# Designing a minibinder for ribosomal protein bS6

Target, small ribosomal subunit protein bS6 from Leptospirillum: MSAFYECVLLLKSQLTDEESAATVSRFTNLIESKSGTVHHIQKMGRKRMAYELNKEKRAEYVVLYLELQNPSDIAELDRQARIDERVVKSMIVRKEKLNFPKSDSSQEESLSDQDDSAILEGDAH

Starting binder, a helical miniprotein of 63 residues: PTLYDQMKELFPEENQPGVYAVFMFLEGRGLEPTLENIRAAAEELLGDDPSFMREFEEMERRQ

Predicted structure:
């Protein structure tokens, strides 16, 4: 029987975008390797934390909305998040159902990618 | 729906980091997310944030 989870990851704010993306990919790959599904990734950006953790006052907030076919696999995800040096703090919340922005057109992630053509102004110079 | 679910739904995006902080605080102390414990954590961590506390009081009212 499958189960739904929100996995809240607070990443070191000093990570480059590449390092941050690699960290997120590590967890999404782990989930998929367990035949799980990552339904949505919410990247909230770097935010001030309500209290300090390990002298960090800021973190990059990422929320994974996921489903596991075998709920016992959540323990490995939790363990990996706790040992990853790039993760300041993590929290996994089991959900009855996933609540995230359901866009008609969220799949128009292509919207943000479509600005690739705007980069071409370099041709004008 | 759990109190986490209700708070996530009620609170605007700018206040959601506070929701995470409250629940992470409780988890770190091994406290159950009862309304009493959530309120205590919210007041300790975010008591000086009127925007957050306004949403929190609204959530309490719905209980």
């Amino acid at each position: 029987m499958s189960a739904f989870y929100e996995c809240v990851l607070l990443l070191k704010s000093q990570l480059t975008d590449e390092e941050s993306a690699a960290t997120v990919s590590r967890f999404t790959n782990l989930i998929e390797s367990k035949s799980g599904t990552v339904h949505h990734i919410q990247k909230m950006g770097r935010k001030r934390m309500a209290y300090e953790l390990n002298k960090e006052k800021r973190a990059e907030y990422v929320v994974l909305y996921l489903e596991l076919q075998n709920p016992s696999d959540i323990a490995e995800l939790d363990r990996q998040a706790r040992i990853d040096e790039r993760v300041v703090k993590s929290m996994i919340v089991r959900k009855e159902k996933l609540n995230f922005p359901k866009s008609d057109s969220s799949q128009e992630e292509s919207l943000s990618d479509q600005d690739d053509s705007a980069i071409l102004e370099g041709d004008a110079h | 729906p759990t109190l986490y679910d209700q708070m996530k739904e009620l609170f605007p995006e700018e206040n959601q980091p506070g929701v995470y902080a409250v629940f992470m605080f409780l988890e770190g102390r091994g406290l159950e997310p009862t309304l009493e414990n959530i309120r205590a954590a919210a007041e300790e961590l975010l008591g000086d944030d009127p925007s957050f506390m306004r949403e929190f009081e609204e959530m309490e009212r719905r209980q």

The site lies mainly on the target's β-strands, where V8, L10, M44, Y61, V63, M91 and V93 offer a largely nonpolar surface. A target loop adds A50 and Y51, while E6, K47, R82, K89 and K95 supply charges. The binder meets this site chiefly with helices 1 and 2.

All structures and binding outcomes here are computed predictions, not measurements. Each trial modifies the running best, initially the starting binder.

## Trial 1: A21L and F23G

In binder helix 2, A21 rests against target Y51, and F23 against target M91. How should A21L with F23G compare with the running best?

Result: Binding is likely much impaired. No reliable bound arrangement emerges. Leucine may crowd the loop, while glycine removes a ring and may loosen the helix, but their effects cannot be separated.

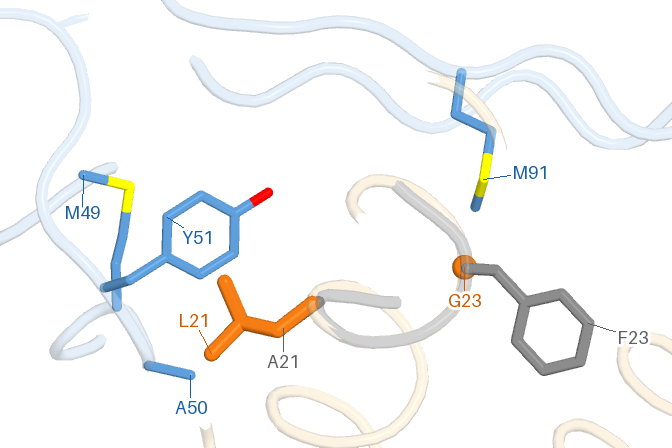
A21L and F23G, laid onto the earlier pose near target Y51 and M91, with old side chains gray, new ones orange and target residues blue. Only one of the repeated predictions is pictured each time, with dashes for its possible hydrogen bonds; the discussion ignores those that don't recur across predictions.

## Trial 2: E13Y

Binder E13, in helix 2, only grazes target Q42 and M44. In what direction, if any, does E13Y move binding?

Result: Upward, by prediction, and E13Y is carried forward. Tyrosine settles against both residues, perhaps because a ring covers them better than a charged side chain does.

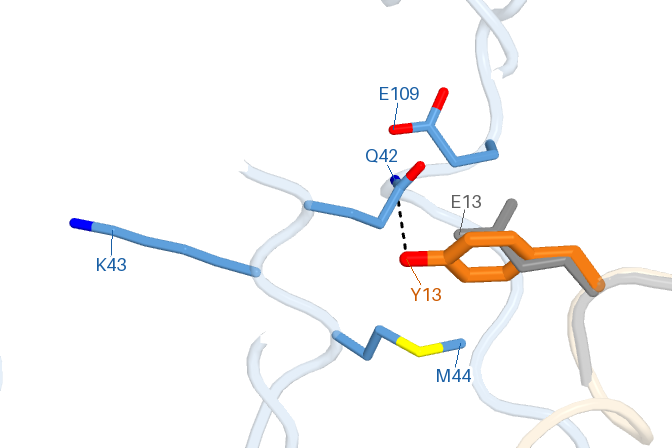
E13Y near target Q42 and M44, with the old binder laid onto the new pose.

## Trial 3: M24Q

Binder M24, in helix 2, nestles among target V8, L10, K89, S90 and M91. Does binding rise after M24Q?

Result: No, predicted binding falls sharply. Glutamine keeps only K89 and M91, and binder F25 loses its backbone hydrogen bond to target Y51. A polar amide probably suits the nonpolar V8 and L10 poorly.

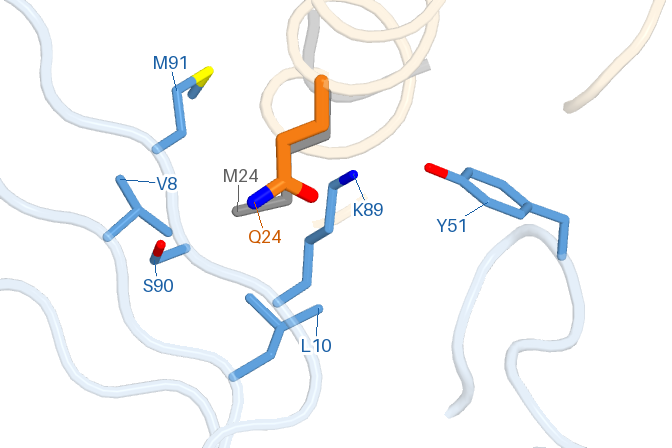
M24Q among target V8, L10, K89 and M91.

## Trial 4: A21V

Binder A21 now just brushes target A50 and Y51. How does A21V alter the interaction?

Result: The modelled interaction is essentially unaltered, so alanine stays. Valine reaches target Y51 and Y61, but binder Y20 loses contact with Y61. The gain and loss may cancel.

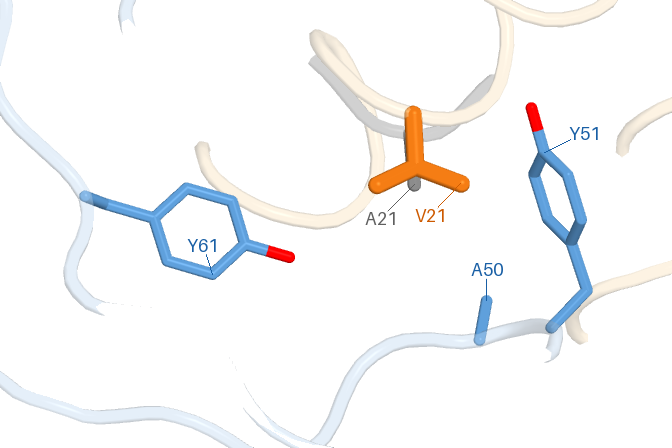
A21V beside target A50, Y51 and Y61.

## Trial 5: E27T

Binder E27, in helix 2, makes only glancing contact with target R82, S90 and M91. Does E27T give a stronger binder, a weaker one, or no change?

Result: A much weaker binder is predicted. Threonine merely skims M91. Such faint contacts do not explain the drop, though glutamate may offer better helix stability or attraction to nearby positive charges.

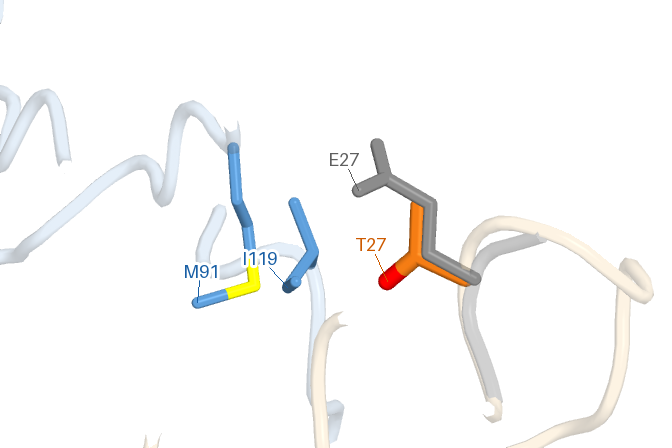
E27T near target M91, with the old binder laid onto the new pose.

## Trial 6: P17V

Binder P17, early in helix 2, lies against target M44 and Y61. What should we expect of P17V?

Result: Binding is likely impaired. Valine keeps Y61 but loses M44. Proline's compact ring may shape this part of the helix in a way a branched side chain cannot.

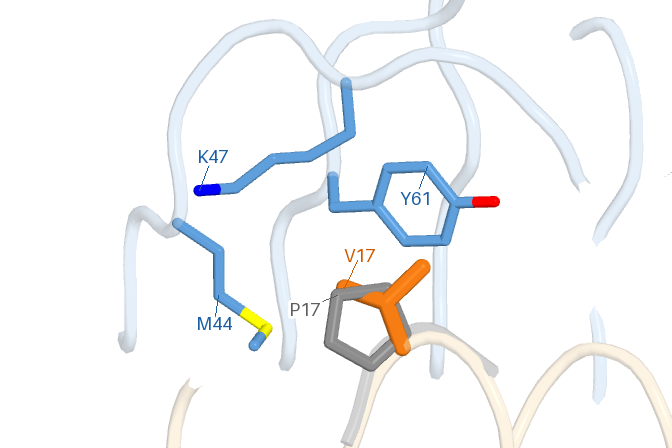
P17V beside target M44, K47 and Y61.

## Trial 7: D5Y and A21V

Binder D5, in helix 1, forms a salt bridge with target K95, while binder A21 brushes target A50 and Y51. Which way, if any, do D5Y and A21V move binding?

Result: Steeply downward, by prediction, with no dependable placement of the binder. Since A21V alone is about neutral, suspicion falls on D5Y, which removes the charge that pairs with K95.

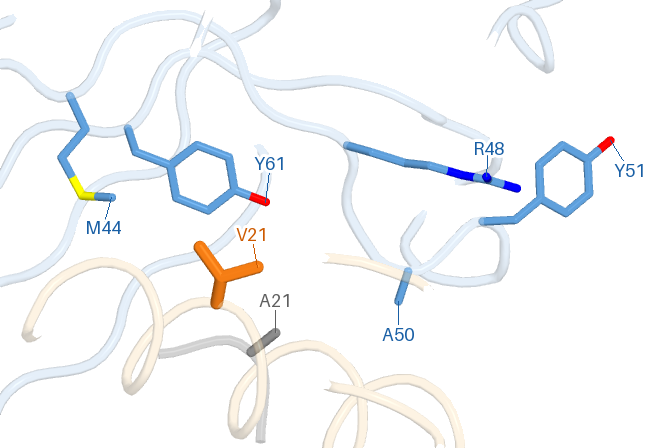
A21V, one of the paired changes, near target A50, Y51 and Y61.

## Trial 8: A21S

Binder A21 still sits at the fringe of target A50 and Y51. Does binding rise with A21S?

Result: Yes, predicted binding rises, and A21S joins E13Y in the running best. Serine fits against Y51. Binder P17 gains target K47, while binder Y20 loses target M44. A small polar group may suit this loop edge, although no new hydrogen bond appears.

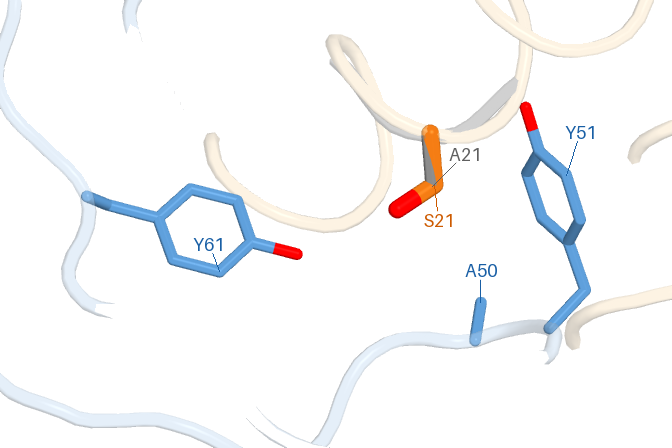
A21S beside target A50, Y51 and Y61.

## Trial 9: D5E and Y20I

Binder D5 pairs with target K95, and Y20, in binder helix 2, covers target V8, Y61, V63 and M91. How do D5E and Y20I alter the interaction?

Result: The computed interaction is greatly diminished. Glutamate touches K95 and hydrogen-bonds to the backbone of target E96, but the salt bridge is gone. Isoleucine keeps only V8 and Y61. Either loss could matter, and gains elsewhere, including a hydrogen bond from binder S21 to target Y61, do not compensate.

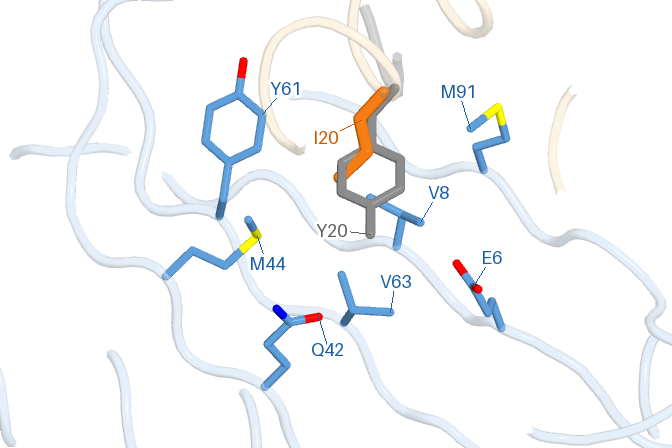
Y20I among target V8, Y61, V63 and M91.

## Trial 10: M24F

Binder M24 contacts target V8, L10 and K89 through M91. Where does M24F belong: stronger, weaker or unchanged?

Result: Weaker, by prediction. Phenylalanine keeps the same partners, and binder E27 gains a salt bridge to target R82, but binder Y4 loses its packing against target E6. A rigid ring may fit less comfortably than flexible methionine.

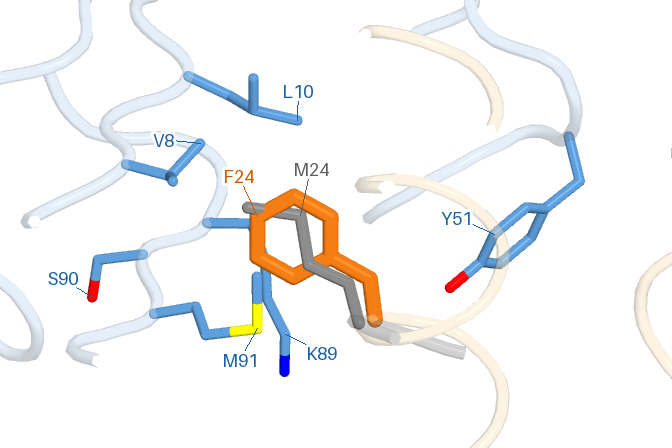
M24F among target V8, L10, K89 and M91.

## Trial 11: M24R

The neighbours of binder M24 include target V8, L10 and K89. How should M24R fare against the running best?

Result: Binding is likely severely impaired, and no convincing complex emerges. Arginine would plausibly put a positive charge against nonpolar side chains and close to the like charge of K89.

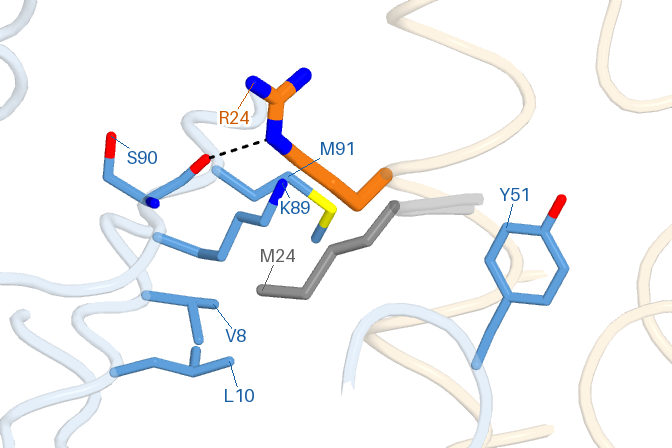
M24R near target V8, L10 and K89.

## Trial 12: D5R

Binder D5 holds its salt bridge to target K95. In what direction, if any, does D5R take binding?

Result: Far downward, as modelled. Arginine hardly meets K95, although binder Y20 regains target M44. Reversing the charge probably turns attraction into repulsion, and this single change supports the suspicion about D5Y.

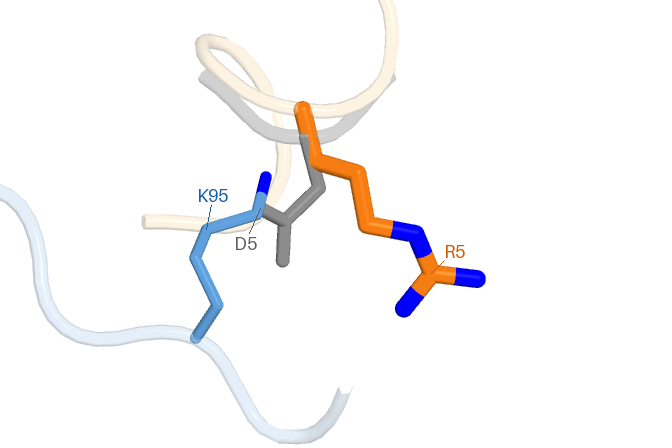
D5R beside target K95.

## Trial 13: K8Y and P17E

Binder K8, in helix 1, makes a salt bridge to target E6 and a hydrogen bond to target Y65. Binder P17 touches target M44, K47 and Y61. Does binding rise after K8Y with P17E?

Result: No, expected binding falls steeply, and the binder's position becomes uncertain. Tyrosine cannot form the salt bridge, and glutamate replaces a nonpolar ring with a charge. Either or both may be responsible.

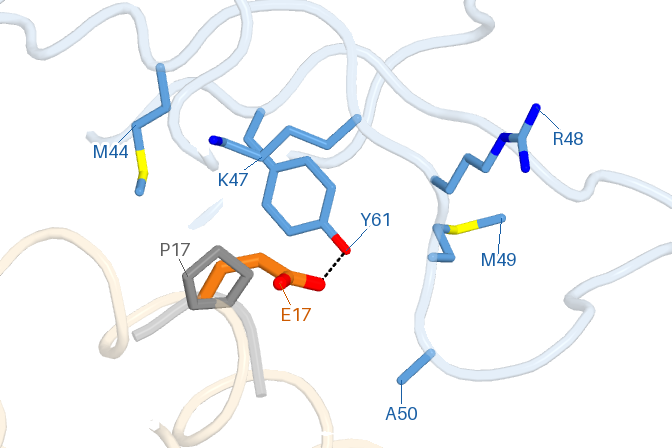
P17E near target M44, K47 and Y61.

## Trial 14: Y20M

Binder Y20 spreads over target V8, Y61, V63 and M91. What does Y20M do to the interaction?

Result: The predicted interaction is greatly diminished. Methionine trades M91 for target M44 and keeps the others. Binder Y4 picks up M91, and binder M24 loses target S90. Nonpolar contact alone seems insufficient, so tyrosine's broad, flat shape may matter.

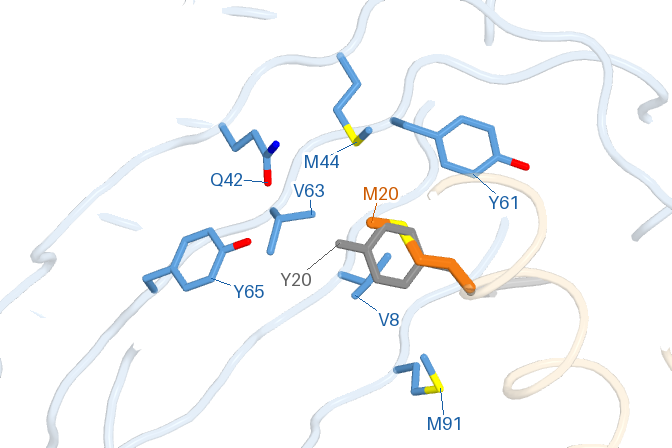
Y20M among target V8, M44, Y61, V63 and M91.

## Trial 15: Y13E

Binder Y13 now leans on target M44, and Y13E restores the starting residue. Is the binder stronger, weaker or unchanged?

Result: About unchanged, by prediction, so tyrosine stays. Glutamate only grazes target Q42 and M44, but binder Y20 regains M44, which may compensate. Tyrosine's earlier advantage may depend on the surrounding sequence, which now includes S21.

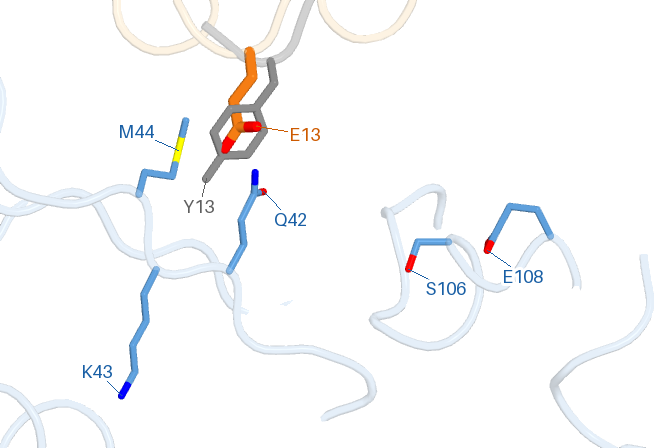
Y13E near target Q42, K43 and M44.

## Trial 16: D5H and Y20F

Binder D5 pairs with target K95, while binder Y20 covers target V8, Y61, V63 and M91. What should we expect from D5H with Y20F?

Result: Binding is likely much impaired, with no trustworthy bound structure. Histidine removes the negative charge, and phenylalanine removes a hydroxyl. The lost charge could suffice, so we cannot tell whether the hydroxyl matters.

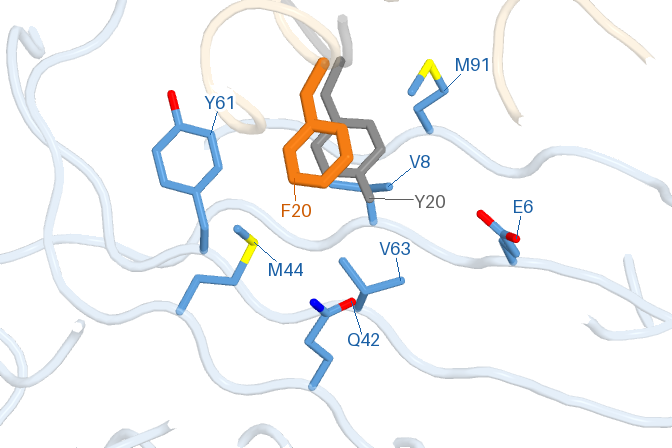
Y20F near target V8, Y61, V63 and M91.

## Trial 17: P17I

Binder P17 sits against target M44, K47 and Y61. Which way, if any, does P17I move binding?

Result: Downward, as computed. Isoleucine keeps those partners, while binder Y20 exchanges target Y61 for M44. Both valine and isoleucine fall short here, suggesting that proline's geometry matters beyond which residues it touches.

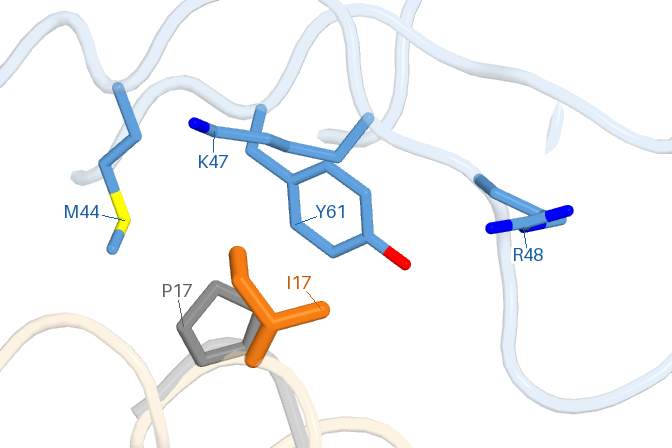
P17I beside target M44, K47 and Y61.

## Trial 18: S21D and E55D

Binder S21 rests on target Y51, while E55, in binder helix 4, has no lasting contact with the target. Does binding rise after S21D with E55D?

Result: Yes, predicted binding rises, and both changes enter the running best. D21 lies against target A50 and Y61, hydrogen-bonding to the A50 backbone and to Y61. Binder E27 gains a salt bridge to target K89. These bonds offer a plausible explanation, but neither change is tested alone, so the gain belongs to the pair.

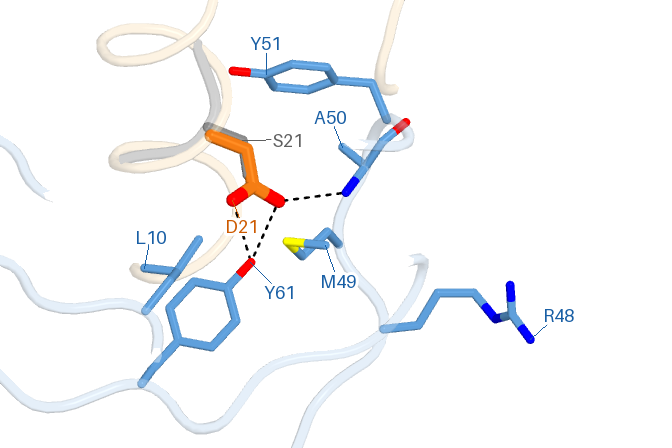
S21D beside target A50, Y51 and Y61.

## Trial 19: M24W

Binder M24 remains among target V8, L10, K89, S90 and M91. How does M24W alter the interaction?

Result: The modelled interaction is greatly diminished. Tryptophan keeps those partners and hydrogen-bonds to the S90 backbone, and binder Y20 and L45 gain contacts. However, binder Y4 and F23 lose packing against target E6 and M91 respectively, and binder F25 loses its backbone hydrogen bond to target Y51. The bulky ring probably fits at its neighbours' expense.

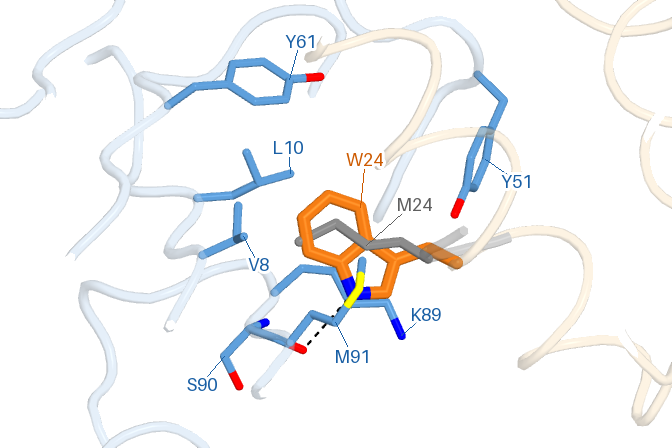
M24W among target V8, L10, S90 and M91.

## The final design

The overall best comes from trial 18. It differs from the start by E13Y, A21D (by way of serine) and E55D, and is predicted to bind far better.

Final sequence: PTLYDQMKELFPYENQPGVYDVFMFLEGRGLEPTLENIRAAAEELLGDDPSFMRDFEEMERRQ

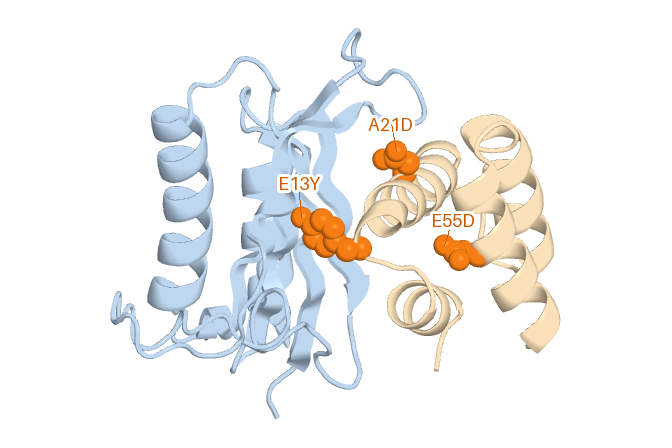
The final complex, with the target pale blue, the binder pale orange and side chains that differ from the start as orange spheres.

## What does this target want from a binder?

Along binder helix 2, the predictions favor particular shapes: proline at 17 against target M44, K47 and Y61, tyrosine at 20 over target V8, Y61 and V63, and flexible, nonpolar methionine at 24 among target V8, L10 and M91. Binder Y4, F23, F25, L45 and L46 complete the packing, though none is tested alone.

Around that core, they favor complementary charges: binder D5 with target K95, binder E27 near target K89 and, less directly tested, binder K8 with target E6. Binder position 21 does best with a small polar residue, either serine or, alongside E55D, aspartate. Tyrosine at 13 is a less certain preference.

The predictions argue against reversing the charge at binder position 5, branched replacements at 17, methionine at 20, threonine at 27, and polar, charged or aromatic side chains at 24. A replacement can touch all the same target residues and still lower predicted binding, so each change has to be judged across the whole interface.